A minibinder for a Kingella zonular occludens toxin domain-containing protein

The target is a zonular occludens toxin domain-containing protein from Kingella sp. SNUBH-2017.

Target sequence, possibly a single domain: MISLITGLPGSGKTNLLVHELMTRDDLKNRPLFVDGIPDLKIPTMEIPEGESMMTWHKWAPNGAVFVIGKAQRIFPFRKYGDSPECINELSFHTHKGICIFVITEHPSLIDANLRAFVGEHRHMDKTMLGSIFGFSK

Starting binder sequence: SDEELYRRLRDENALVYDDETGQVVAYKDGLYYFAANDGQYTEIIPFPTKEAVLEYLKEIGLEKIYRRAKKILNQ

Co-folded model of the target and the binder:
């Protein structure tokens, strides 16, 4: 499953993420890998040497939780060209129980094929710190 | 509509347009803009200064358009 969290800088995206990781029973006690969120205060596993979020499909343990902050850094939207192999492999890895949190300022900034696999989208607004659900998609 | 404003910013007011990403940095009527369109979603953000738009691009990690915009705006 891919969970998309959107909102401007300072809107509470990271706070929502941490809340979800600490309170949802379906996310507890799973291998947790995080990229692009500085100063995160929860225990995480290290990405294997020589690997990255671009290669998650090659090394990811079953049941892993991935968190990708500022996802446009790694998976930008591109009008032309193919999506990275790791995104194209999403359809073949759904049975591995993998959960991916994609964090970005706006959906227009990230790969279109990655967005196509989003099963849950929450938009954060500064006025409703950590409690706002954006729009259903 | 946001799509109409994006097209005007892209076609009439763009300082930088990256056709590959659909991202635009523009100047119109005293404001600097970052805009993006992917065929489905449109984002348009006004900024009061060139420094503010450049800082935003750097903060959110849009390195390619940041470097191009920085070069043009700091001339």
């Amino acid at each position: 499953m891919i969970s998309l969290i959107t909102g401007l800088p300072g809107s509470g995206k990271t706070n929502l993420l941490v809340h979800e990781l600490m309170t949802r029973d379906d996310l507890k006690n799973r291998p947790l890998f995080v990229d692009g969120i500085p100063d995160l205060k929860i225990p995480t596993m290290e990405i294997p040497e020589g690997e990255s979020m671009m290669t998650w499909h090659k090394w990811a343990p079953n049941g892993a939780v991935f968190v990708i902050g500022k996802a446009q850094r790694i998976f930008p939207f591109r009008k032309y060209g193919d999506s990275p192999e790791c995104i194209n492999e999403l359809s073949f890895h759904t049975h591995k129980g993998i959960c991916i949190f994609v964090i970005t300022e706006h959906p227009s900034l990230i790969d279109a094929n990655l967005r196509a696999f989003v099963g849950e989208h929450r938009h954060m607004d500064k006025t409703m710190l950590g409690s706002i659900f954006g729009f259903s998609k | 509509s946001d799509e109409e404003l994006y097209r005007r910013l892209r076609d009439e007011n763009a300082l930088v347009y990256d056709d590959e990403t659909g991202q635009v940095v523009a100047y119109k009527d005293g404001l600097y803009y970052f805009a993006a369109n992917d065929g489905q979603y449109t984002e348009i953000i006004p900024f009061p200064t060139k420094e503010a738009v450049l800082e935003y691009l750097k903060e959110i990690g849009l390195e390619k358009i940041y470097r191009r915009a920085k070069k043009i705006l700091n001339q």

The structures and binding effects described here are computed predictions, not measurements.

The first candidate carries E59I, in the binder's second helix, and predicted affinity decreases. Glu59 rests against target Pro9, whereas the isoleucine variant cannot be placed reliably on the target. A branched, uncharged side chain may suit this helical site poorly.

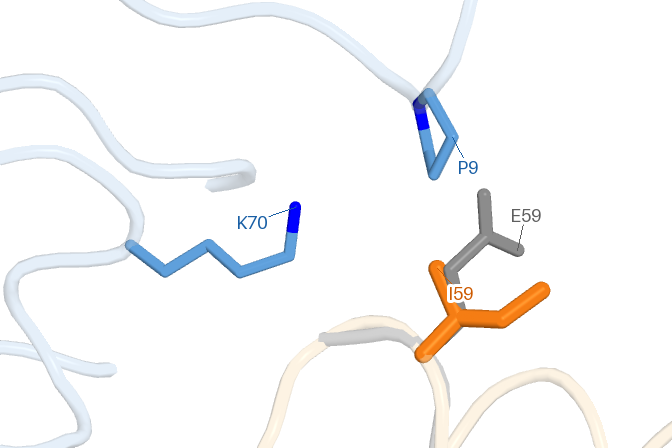
E59I overlaid on the earlier pose near target Pro9 and Lys70, with the old side chain gray, the new one orange and target residues blue. These views use one predicted model apiece and draw its polar contacts as dashes; a bond that most other predictions lack is treated as absent in the text.

With the loop substitution D19A, predicted affinity is essentially unchanged. Asp19 forms a salt bridge with target Lys79 and a hydrogen bond to target Tyr80, while alanine only grazes Lys79. Either these polar bonds contribute little, or a new contact between binder Ile60 and target Pro9 compensates. The starting design remains the current lead.

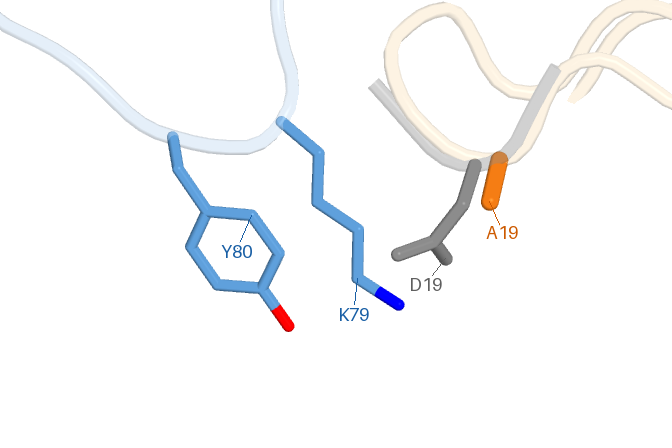
D19A beside target Lys79 and Tyr80.

D38Y+L62H alters two loop positions and decreases predicted affinity. Asp38 lies against target Phe77 and Ser108 and pairs with Arg115, while Leu62 contacts target Gln72. The variant has no dependable binding geometry. Losing the salt bridge is a plausible cause, but either substitution could be responsible.

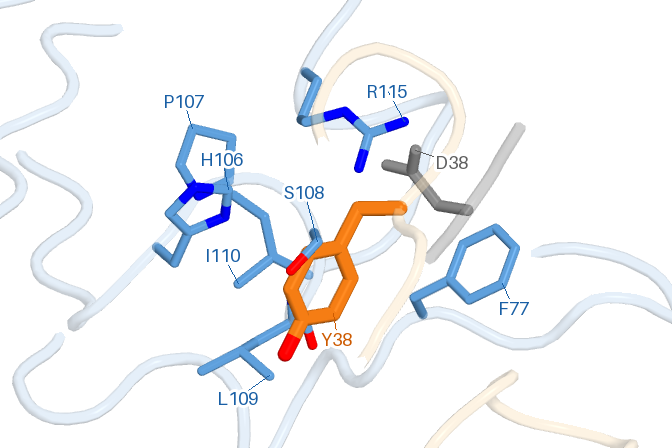
D38Y overlaid on the earlier pose near target Phe77, Ser108 and Arg115.

Predicted affinity also decreases with Y56K, in the second helix. Tyr56 sits against target Pro9, and with lysine the binder's placement becomes uncertain. Aromatic rings often pair well with proline, offering a flat surface that a flexible, charged chain probably cannot replace.

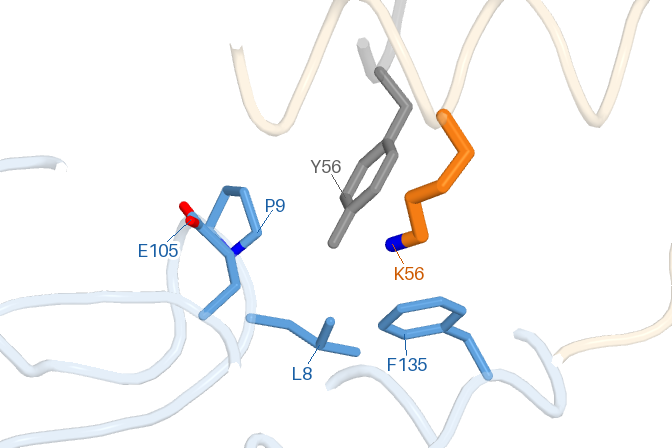
Y56K near target Leu8, Pro9 and Glu105.

E43H, in the fourth strand, brings a large increase in predicted affinity. Both glutamate and histidine lie against target His106, so the contacts alone do not explain the gain. A mostly neutral, polar ring may fit there better than a carboxylate. This candidate becomes the current lead.

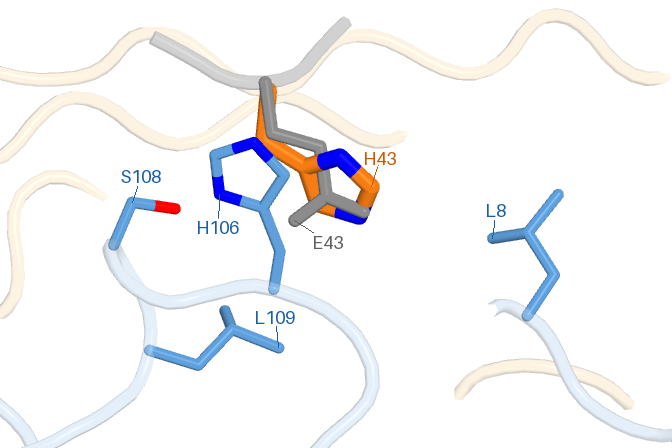
E43H beside target His106, Ser108 and Leu109.

Shortening an acidic loop residue through E20D increases predicted affinity. Asp20 preserves the main-chain hydrogen bond between Glu20 and target Lys79. It also nestles against target Arg78 and Tyr80 and hydrogen-bonds to the backbone of Lys79 and Tyr80, while binder Asp19 gains packing with Tyr80. The shorter side chain seems to put its carboxylate where the target backbone can use it. The substitution is carried forward.

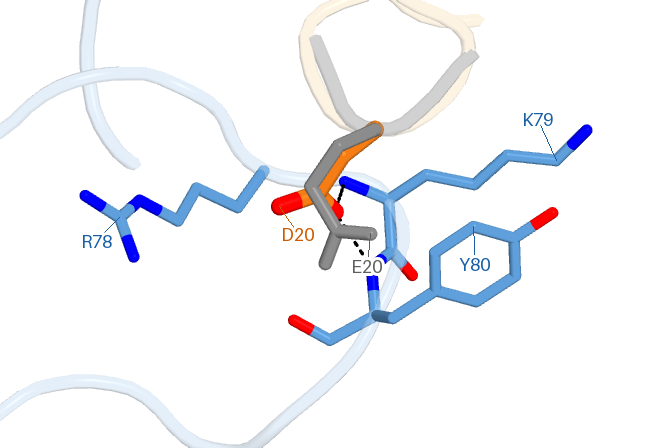
E20D beside target Arg78, Lys79 and Tyr80.

For L31N+I44A, in the third and fourth strands, predicted affinity increases. Neither position holds a lasting contact with the target before or after. Binder His43, however, gains hydrogen bonds to target His106 and Ser108 and now meets Leu109. The pair may act indirectly by letting the strands settle differently, though their separate contributions are unknown. Both join the current lead.

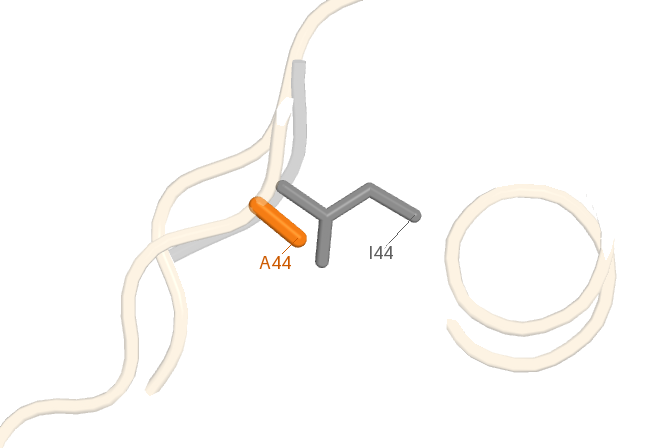
I44A, with no target residue near enough to be drawn.

The charge reversal E59R decreases predicted affinity. In the current lead, Glu59 contacts target Pro9 and hydrogen-bonds through its backbone to target Lys70. Arginine keeps both interactions, so they do not account for the loss. Together with E59I, this suggests that a negative charge is useful near Lys70.

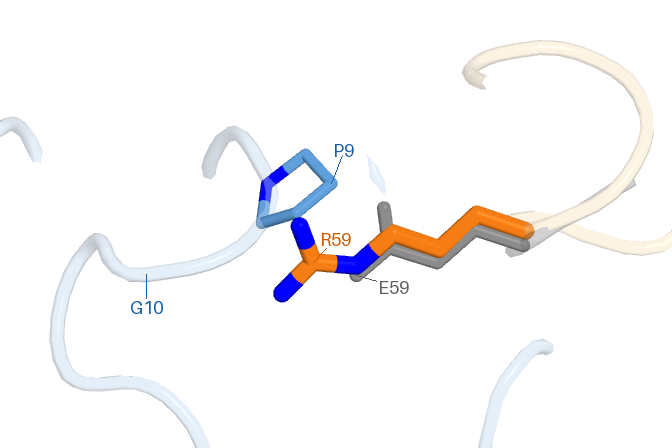
E59R beside target Pro9 and Gly10.

With H43L, predicted affinity decreases sharply. Leucine still fits against target His106 and Leu109, but it cannot make histidine's hydrogen bonds to His106 and Ser108. Since glutamate also fares much worse here, the site appears to favor hydrogen bonding from a largely neutral ring over either hydrophobic bulk or negative charge.

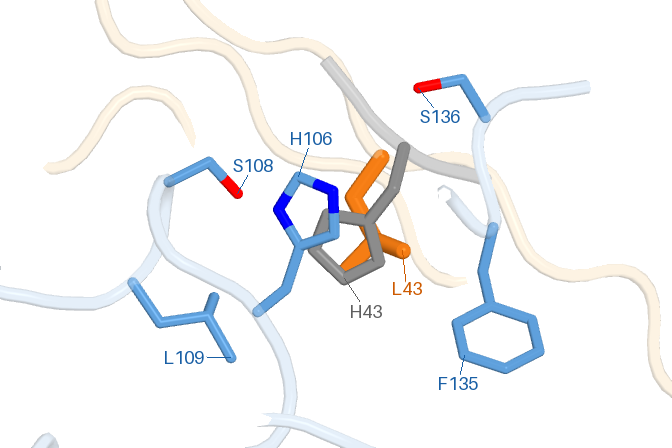
H43L among target His106, Ser108 and Leu109.

D20T+F34I produces a large decrease in predicted affinity, and no trustworthy bound arrangement emerges. Threonine lacks the carboxylate with which Asp20 engages the target backbone at Lys79 and Tyr80. In the third strand, isoleucine replaces the Phe34 ring that leans on target Leu109. Either loss, or both, could matter.

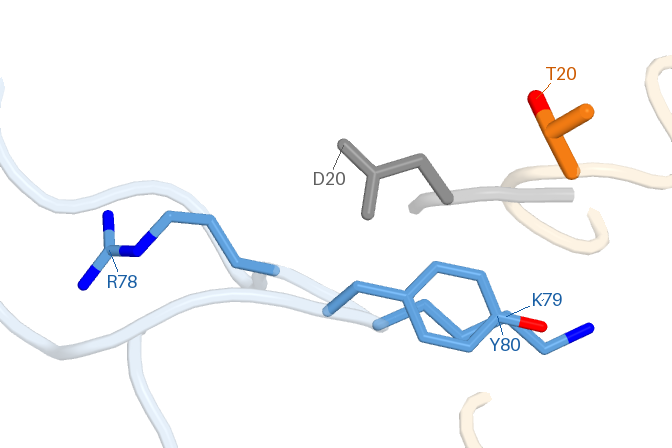
D20T near target Arg78, Lys79 and Tyr80.

P46R, in the fourth strand, leaves predicted affinity about the same. Neither proline nor arginine engages the target consistently, which may explain why such different side chains are tolerated. The current lead keeps Pro46.

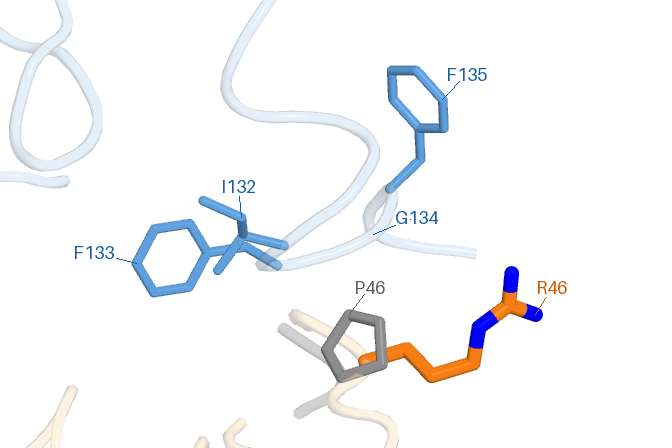
P46R near target Ile132, Phe133, Gly134 and Phe135.

Predicted affinity decreases greatly with F34R+Y56W. Phe34 contacts target Leu109, and Tyr56 now contacts target Pro9 and Glu105, but the variant's position on the target is unresolved. Arginine would bring charge to a hydrophobic contact, and tryptophan may be too bulky for the tyrosine site. The two effects cannot be separated.

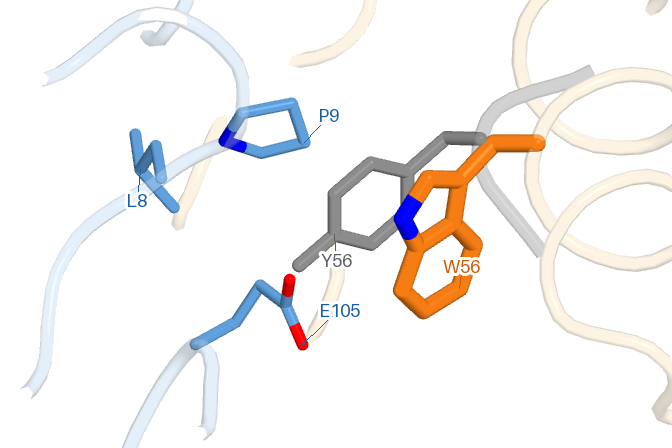
Y56W overlaid on the earlier pose near target Leu8, Pro9 and Glu105.

Q23E+A36I, in the second and third strands, strongly decreases predicted affinity. Position 23 loses its faint contact with target Leu109, while Ile36 presses against target Ser108 and Leu109, which alanine only brushes. Binder Tyr17 and Asp38 gain hydrogen bonds to target Lys79 and Ser108, respectively. However, binder Asp19 loses its hydrogen bond to target Tyr80, and binder Asp20 loses its contact with target Arg78 and its side-chain bond to the Lys79 backbone. Added bulk or charge may shift the binder and loosen this loop, outweighing the new contacts.

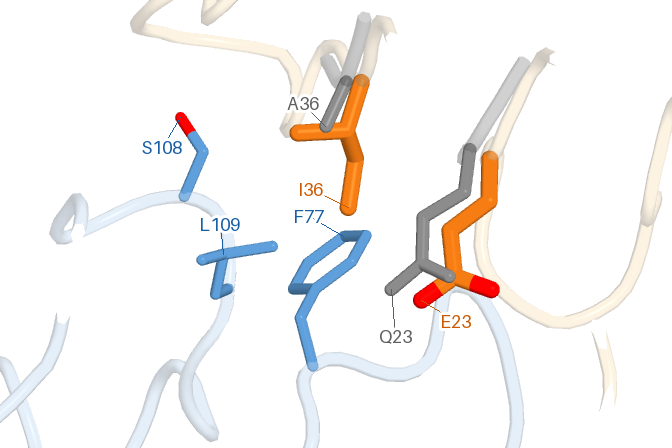
Q23E+A36I near target Phe77, Ser108 and Leu109.

With P46Y, predicted affinity holds roughly steady. Tyrosine, like proline, finds no persistent partner on the target. Elsewhere, binder Ile45 meets target Leu8, while binder Tyr41 loses contact with target Pro107, Ser108 and Arg115, changes that may offset each other. The substitution is not retained.

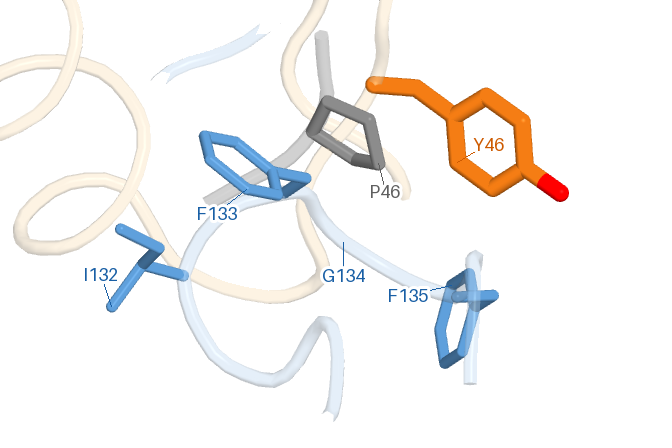
P46Y near target Ile132, Phe133, Gly134 and Phe135.

N37S, in the third strand, increases predicted affinity. Asparagine only skims target Phe77, and serine makes similarly light contact with Phe77 and Ser108, too little change to explain the result. A smaller polar residue may sit more comfortably at this edge of the interface. This candidate becomes the current lead.

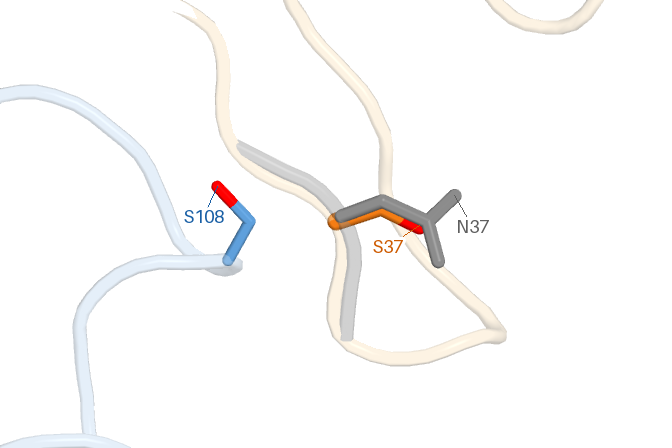
N37S beside target Ser108.

S37V causes a large decrease in predicted affinity. Valine remains in marginal contact with target Phe77 but no longer reaches Ser108. Binder Asp19 gains a backbone hydrogen bond to target Lys79 and binder Tyr41 meets target His106, yet the side chain of binder Asp20 loses its bond to the Lys79 backbone. A branched, nonpolar residue may disturb how the binder seats itself, and Ser37 stays.

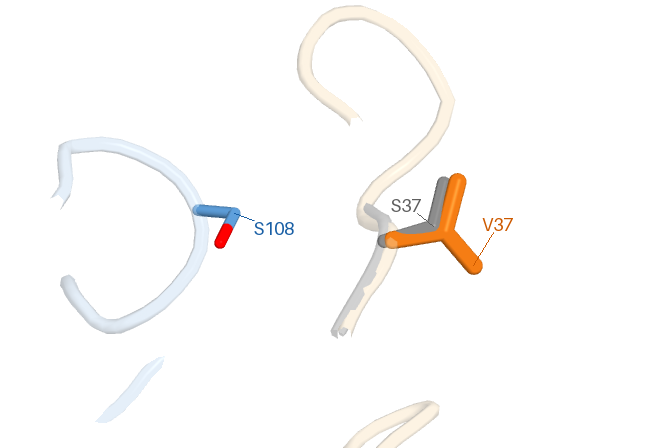
S37V beside target Ser108.

The best design overall carries E20D+L31N+N37S+E43H+I44A, with a confidently modelled interface and a large increase in predicted affinity over the start.

Final binder sequence: SDEELYRRLRDENALVYDDDTGQVVAYKDGNYYFAASDGQYTHAIPFPTKEAVLEYLKEIGLEKIYRRAKKILNQ

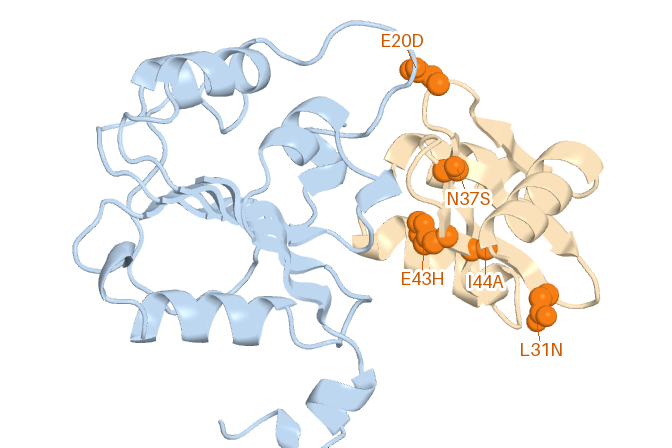
The final complex, with the target pale blue, the binder pale orange and side chains that differ from the start as orange spheres.

Against this target, the predictions favor histidine at binder position 43, where it hydrogen-bonds to target His106 and Ser108 and contacts Leu109. They also favor a short acidic residue, Asp20, against the target loop from Arg78 to Tyr80. Near target Pro9 and Lys70, aromatic Tyr56 and acidic Glu59 are the preferred binder residues. Small, polar Ser37 helps, as does the Asn31 and Ala44 pair outside the contact surface.

Binder Phe34 against target Leu109, Asp38 against target Arg115 and Leu62 against target Gln72 appear worth keeping, although the evidence comes only from paired substitutions. Binder Tyr41 and Ile60 also line the interface but are untested, while positions 19 and 46 tolerate the replacements tried. The predictions disfavor leucine or glutamate at 43, valine at 37, lysine at 56, isoleucine or arginine at 59, and the combination of negative charge at 23 with added bulk at 36.